# Substitutions in a minibinder for holo-[acyl-carrier-protein] synthase

The target is holo-[acyl-carrier-protein] synthase from a Clostridiales bacterium.

Target sequence: MRVGIDAVEIERIEKLYKKEGHNFLNRVFTKKEKEILIELEKVNSKQLYSKIAGKYAVKEAVYKALGDGIPYNRIETLNYNDGKPYVKIYSNDNIEIDKYDINVSITHDKVSAIAIVIIEERG

Starting binder: MSEAEKLAKEIKEEIKEVKNKEFAKSVEKALKSIKEMEGKYSKELIIKALEQLREINEERLKKENQ

Modelled complex:
């Protein structure tokens, strides 16, 4: 059983995205995450950095829980239809690693996002 | 006692009801980490994080009691 928590300032994300653009997205996010973020950029760019900050905080929290063996673009945070987040982890072959049961929470204020993960390895 | 301190104390008591002791230790570690974030982040964000941690613990308790 592992735990990770991280907080990410939205301004830090804005600076990174303005500096690197879509290279930042390609390096850090899965294909599905990028598609969501690119579409959000088109319709509401003010919400973009907050959404990026939340997803990034999850990747940082997973890193703290599991260690440095998993690239951030293999850690995927999506939402169910009711808005609840969930996390998937993929191998380099894009196959979901299904040995983890991941409890995730993301919350925001106007300045920061915080992510909490509690990760149980299935027997 | 601040609202965050009261909530953290309540969560600490609720953790004692969890049967899986590794899970309980993980929640307690998360609680400590959130408290260490005090002063760096808004009280609103800290309280929201504590409330979310409580929900994680409550979902565990429901599963254990089924």

All structures and binding outcomes here are computed predictions, and none comes from an assay.

## Round 1: N20F and A30E

Variant N20F with A30E shows a predicted loss in affinity. It puts an aromatic ring in a binder loop and a negative charge in helix 2. Neither it nor the starting design can be placed reliably on the target, so contacts cannot explain the loss. Both substitutions are dropped.

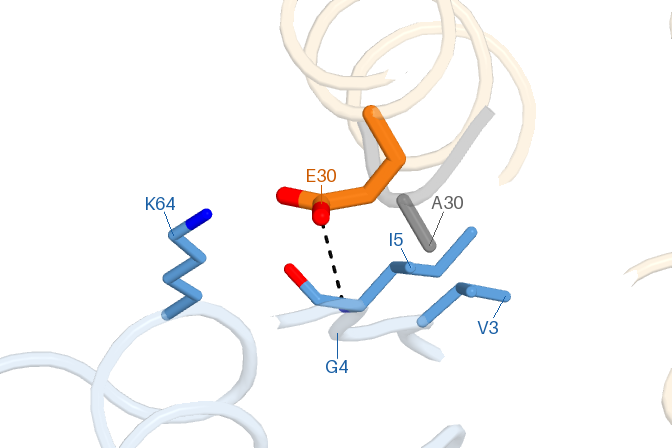
A30E, with the old binder laid onto the new pose, shows the old side chain in gray, the new one in orange and target V3, G4, I5 and K64 in blue. Throughout, dashed lines are the polar contacts of just the one model drawn; the text follows the consensus of the predictions, so the two can differ.

## Round 2: A49G

The binder receives A49G, and predicted binding does not change appreciably. Glycine removes a methyl group from helix 3 and generally makes helices less stable, but the docking is still too uncertain to interpret. A49 stays.

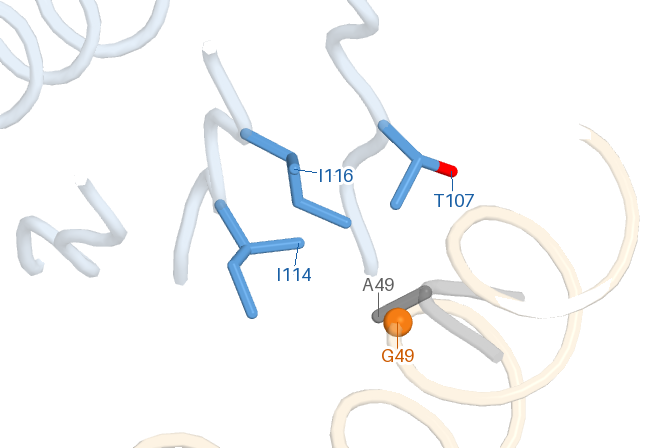
A49G is shown with target T107, I114 and I116.

## Round 3: L45Q and R60Y

With L45Q and R60Y, the binder is expected to bind worse. Helix 3 trades a hydrophobic side chain for a polar one and a positive charge for a ring. There is still no dependable interface to account for the result, and neither is kept.

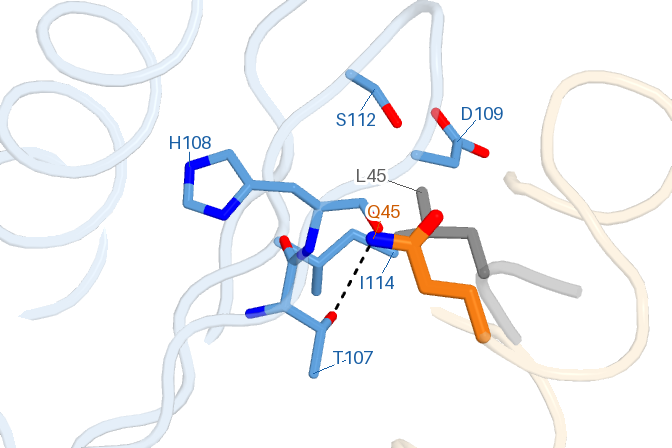
L45Q is shown with target T107, H108, D109, S112 and I114.

## Round 4: E22K and Q52E

Variant E22K with Q52E has much higher predicted affinity than the starting design. The binder now settles into a defined position, with E52 of helix 3 lying against S105 and T107 on a target strand. These small hydroxyl-bearing residues are plausible partners for a carboxylate.

K22, in helix 2, makes no lasting contact, although its charge reversal could act at a distance. The two effects cannot be separated, and both substitutions enter the best design so far.

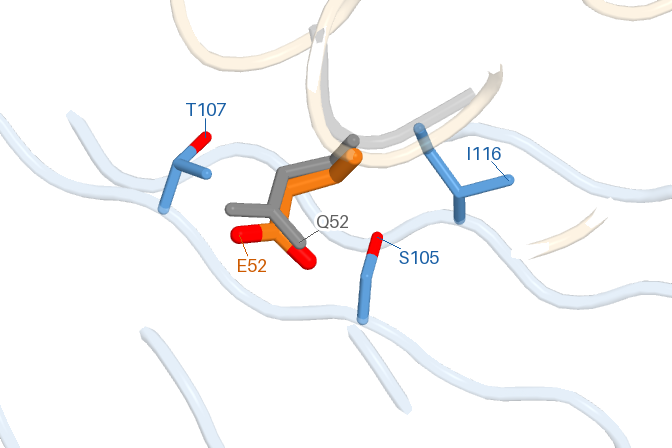
Q52E is shown with target S105, T107 and I116.

## Round 5: N20S and Y41V

Pairing N20S with Y41V brings a computed loss in affinity. Both are loop positions. N20 only grazes target E120, and serine loses that touch. Y41 rests against target A7 and S112, whereas the shorter valine meets I114.

Elsewhere, binder S26 gains a hydrogen bond to the backbone of target V3, and M37 reaches target A7. However, binder K48 loses its hydrogen bond to the target H108 backbone, R60 loses its salt bridge to target E120, and K22 approaches the like-charged target R2. These polar costs may outweigh the gains. The pair is discarded.

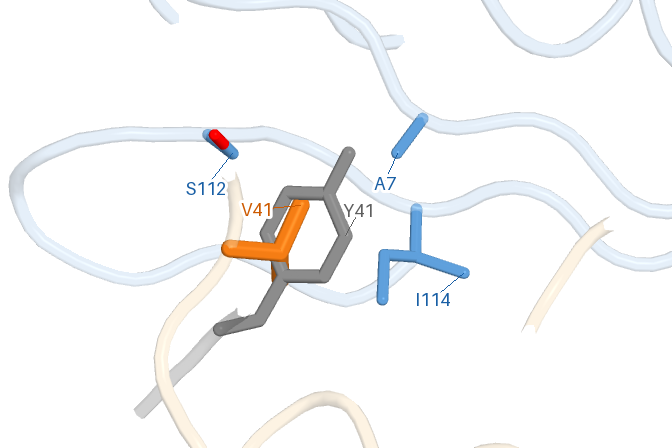
Y41V is shown with target A7, S112 and I114.

## Round 6: F23Y and R60N

The binder takes F23Y and R60N, and modelled binding declines sharply. In the best design so far, F23 of helix 2 covers target I118, and R60 pairs with target E120. Tyrosine brings a hydroxyl to a hydrophobic contact, while asparagine is too short and lacks the charge to replace arginine. Either could explain why the variant no longer docks reliably. Neither is kept.

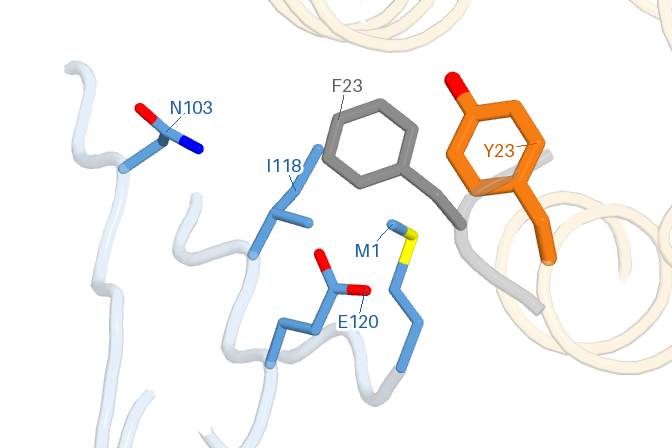
F23Y is shown with target M1, N103, I118 and E120.

## Round 7: K29I

With K29I, the binder is predicted to bind far better. This helix 2 position touches target V3 both before and after. The likely benefit is a better match: isoleucine gives the valine a compact hydrophobic partner in place of a flexible, charged one. Binder M37 also gains contact with target I114, while I56 loses target N103. K29I is carried forward, and as a lone substitution it can take the credit.

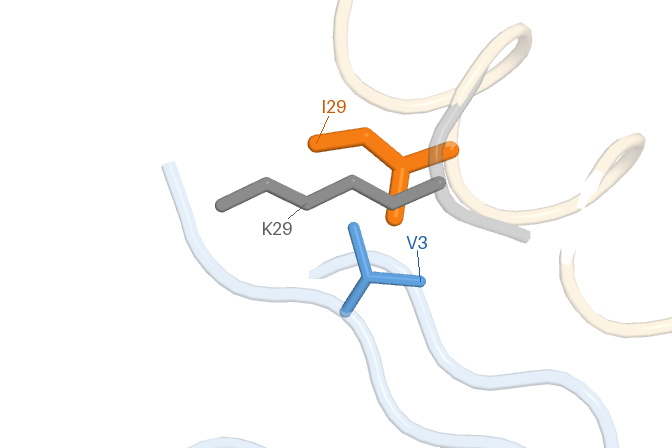
K29I is shown with target V3.

## Round 8: K43E

Variant K43E roughly matches the best design so far in predicted affinity. Neither lysine nor glutamate at this helix 3 position holds a contact with the target, which probably explains why reversing the charge matters so little. Binder K22 picks up target M1 without evident benefit. K43 stays.

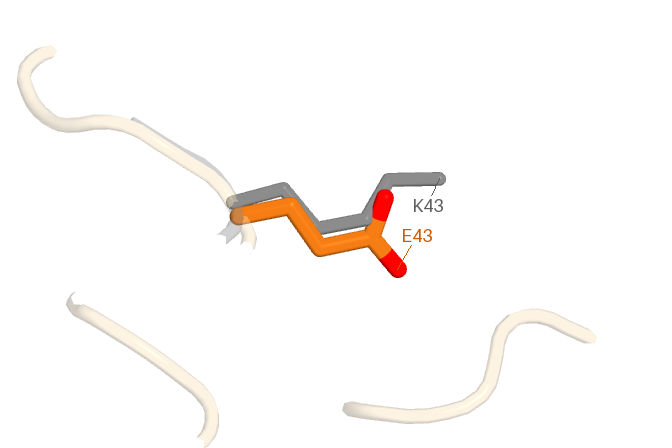
K43E is shown with no target residue close enough to be drawn.

## Round 9: M37Q and L45R

Combining M37Q and L45R gives a large predicted loss in affinity. M37, in helix 2, lies against target I5 and I114. L45, in helix 3, nestles among target T107, H108, D109, S112 and I114. The variant has no trustworthy docking position, plausibly because polar groups now occupy both hydrophobic sites. The nearby target D109 is apparently not enough to make this arginine-bearing variant work. Both are dropped.

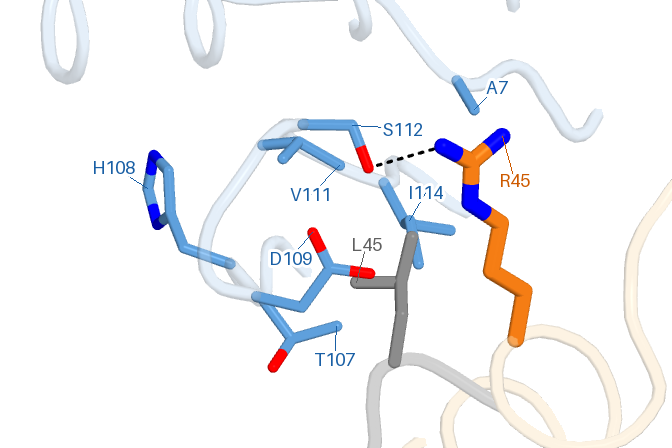
L45R is shown with target A7, T107, H108, D109, V111, S112 and I114.

## Round 10: L53R

The binder is given L53R, and computed binding falls steeply. L53, in helix 3, sits against target I116, and this substitution alone leaves the binder without a defined placement. A long, charged side chain probably cannot be buried against that hydrophobic strand surface. L53 stays.

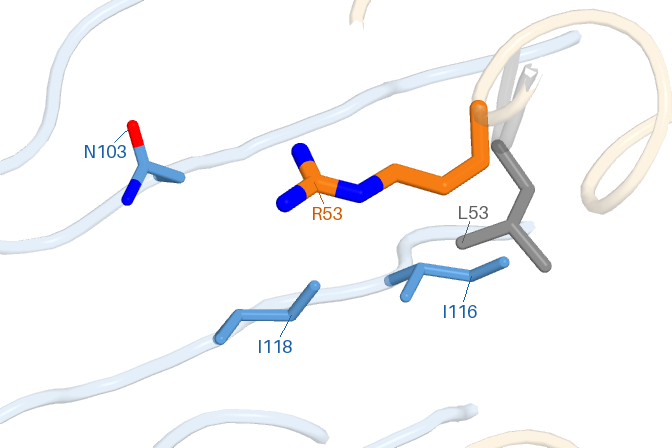
L53R is shown with target N103, I116 and I118.

## Round 11: Y41I and E52I

With Y41I and E52I, the binder is expected to bind far worse. Isoleucine at 41 only brushes target A7 and I114, where tyrosine lies firmly against A7 and S112. Isoleucine at 52 keeps target S105 and T107 and adds I116, but gives up the hydrogen bond that E52 makes to S105. The added hydrophobic contact seems not to repay the lost bond and the looser loop contact. Neither is kept.

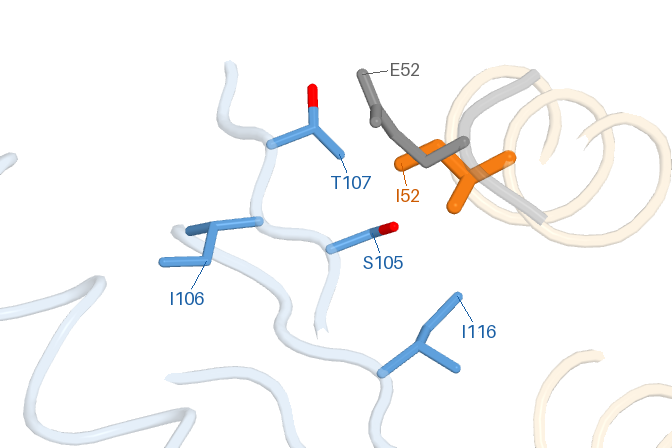
E52I is shown with target S105, I106, T107 and I116.

## Round 12: Y41F and K48Q

Variant Y41F with K48Q has much lower predicted affinity than the best design so far. F41 keeps target A7 and S112 and adds E9. In helix 3, Q48 still touches target T107 but lacks the lysine's hydrogen bond to the H108 backbone.

Binder A30 gains target I5, M37 loses target I114, and E44 moves away from the like-charged target D109. The missing hydrogen bond is a reasonable suspect, although removing the tyrosine hydroxyl may also matter. The pair is discarded.

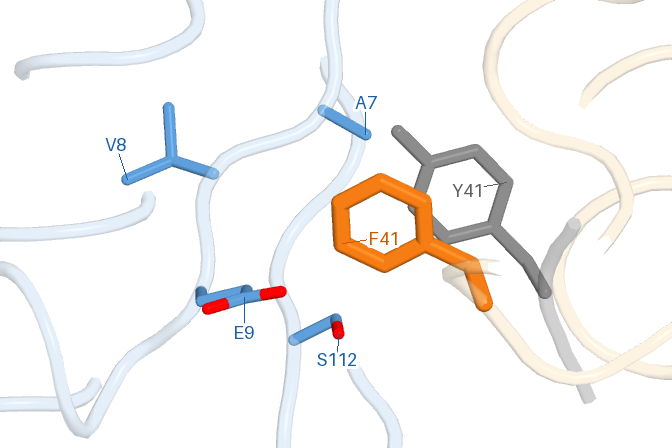
Y41F is shown with target A7, V8, E9 and S112.

## Round 13: L45Y and K48M

Introducing L45Y and K48M leads to a large modelled loss in affinity. Tyrosine may be too bulky for the leucine's site among target T107, H108, D109, S112 and I114. Methionine has no amino group to bond with the target H108 backbone. The docking becomes uncertain, so these explanations rest on the old contacts alone. Both are dropped.

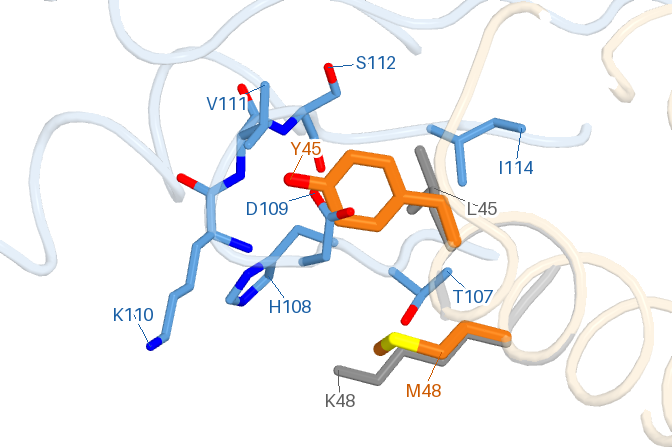
L45Y and K48M are shown with target T107, H108, D109, K110, V111, S112 and I114, the variant laid onto the earlier design's pose.

## Round 14: A4I and Y41L

The binder receives A4I and Y41L, and predicted binding improves. Position 4, in helix 1, has no persistent target contact before or after. L41 keeps target A7 but gives up S112. Binder I34 gains target I116 and K22 gains target M1, while M37 loses target I114.

Leucine may let helix 2 settle more favorably, or I4 may help through the binder's own fold. The valine, isoleucine and phenylalanine variants at 41 all fare worse, but each carries a second substitution, so leucine's advantage is unproven. Both substitutions join the best design so far.

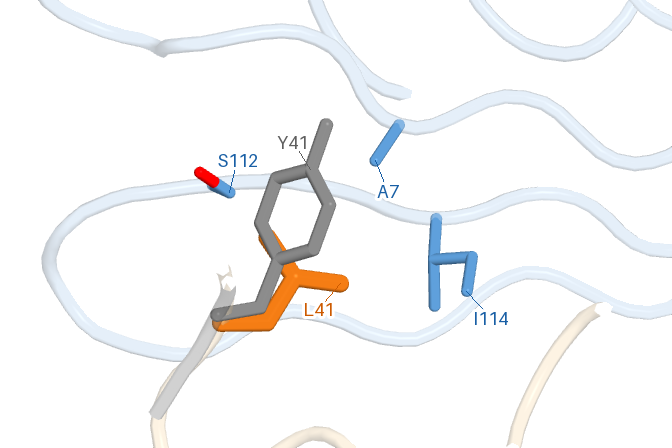
Y41L is shown with target A7, S112 and I114.

## Round 15: R60P

With R60P, the binder is predicted to bind far worse. The salt bridge to target E120 disappears, and proline makes no stable contact in its place. A new backbone hydrogen bond between binder E52 and target S105 does not make up for it. Proline may also distort helix 3, so the loss need not reflect charge alone. R60 stays.

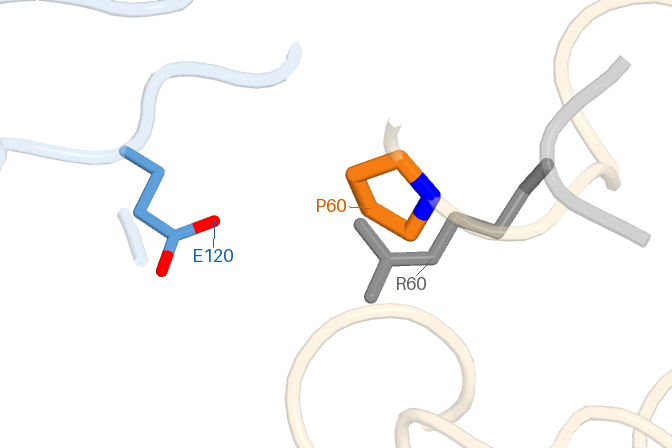
R60P is shown with target E120, the old binder laid onto the new pose.

## Round 16: M37W and L41K

Variant M37W with L41K has far lower computed affinity than the best design so far. M37 lies against target I5 and L41 against target A7. Tryptophan may crowd the first site, and lysine brings a charge to the second. The binder can no longer be positioned reliably, and neither substitution is kept.

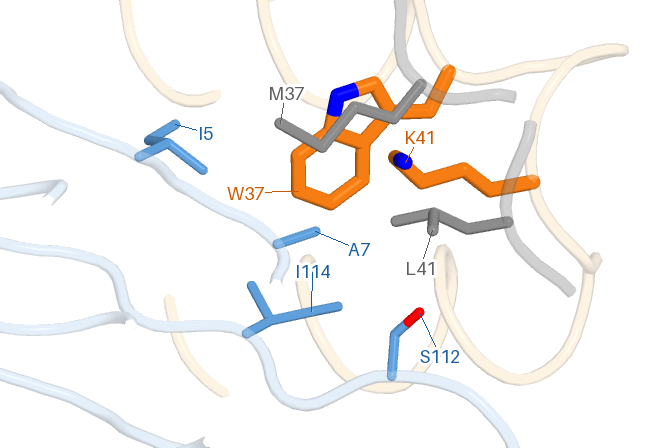
M37W and L41K are shown with target I5, A7, S112 and I114.

## The resulting design

The best design overall comes from round 14 and carries A4I, E22K, K29I, Y41L and Q52E. It is predicted to bind far better than the starting design, through a well-defined interface.

Final binder: MSEIEKLAKEIKEEIKEVKNKKFAKSVEIALKSIKEMEGKLSKELIIKALEELREINEERLKKENQ

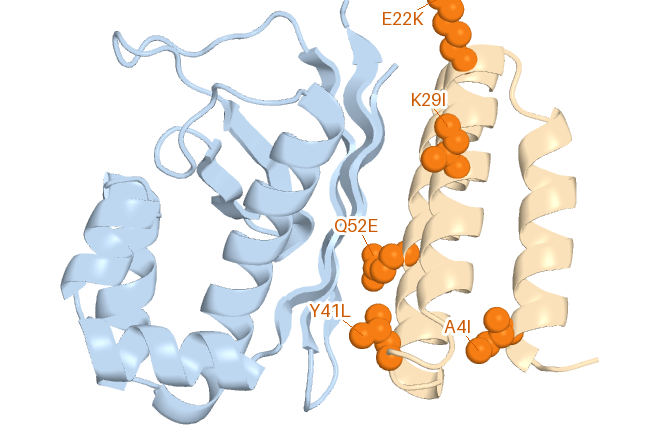
The final complex is shown with the target in pale blue, the binder in pale orange and the side chains that differ from the start as orange spheres.

## What the predictions favor

The predictions favor hydrophobic side chains across the target's exposed strands. Binder I29 meets target V3, I34 and M37 cover I5, and L41 meets A7. Binder L45 and A49 lie on target I114, I34, L53 and I56 on I116, and F23 on I118. The clearest single-substitution evidence supports isoleucine over lysine at 29 and leucine over arginine at 53.

Around this core, the favored design has specific polar partners: binder K48 for the target H108 backbone, E52 beside target S105 and T107, and R60 for target E120. Binder S42 also hydrogen-bonds to target D109, though no round tests it. Position 43, away from the interface, tolerates either charge.

The predictions argue against arginine at binder 53 and proline at 60. On the weaker evidence of paired substitutions, they also discourage polar or bulky aromatic replacements at 37 and 45, a charge at 41, and giving up the hydrogen-bonding side chains of K48 and E52.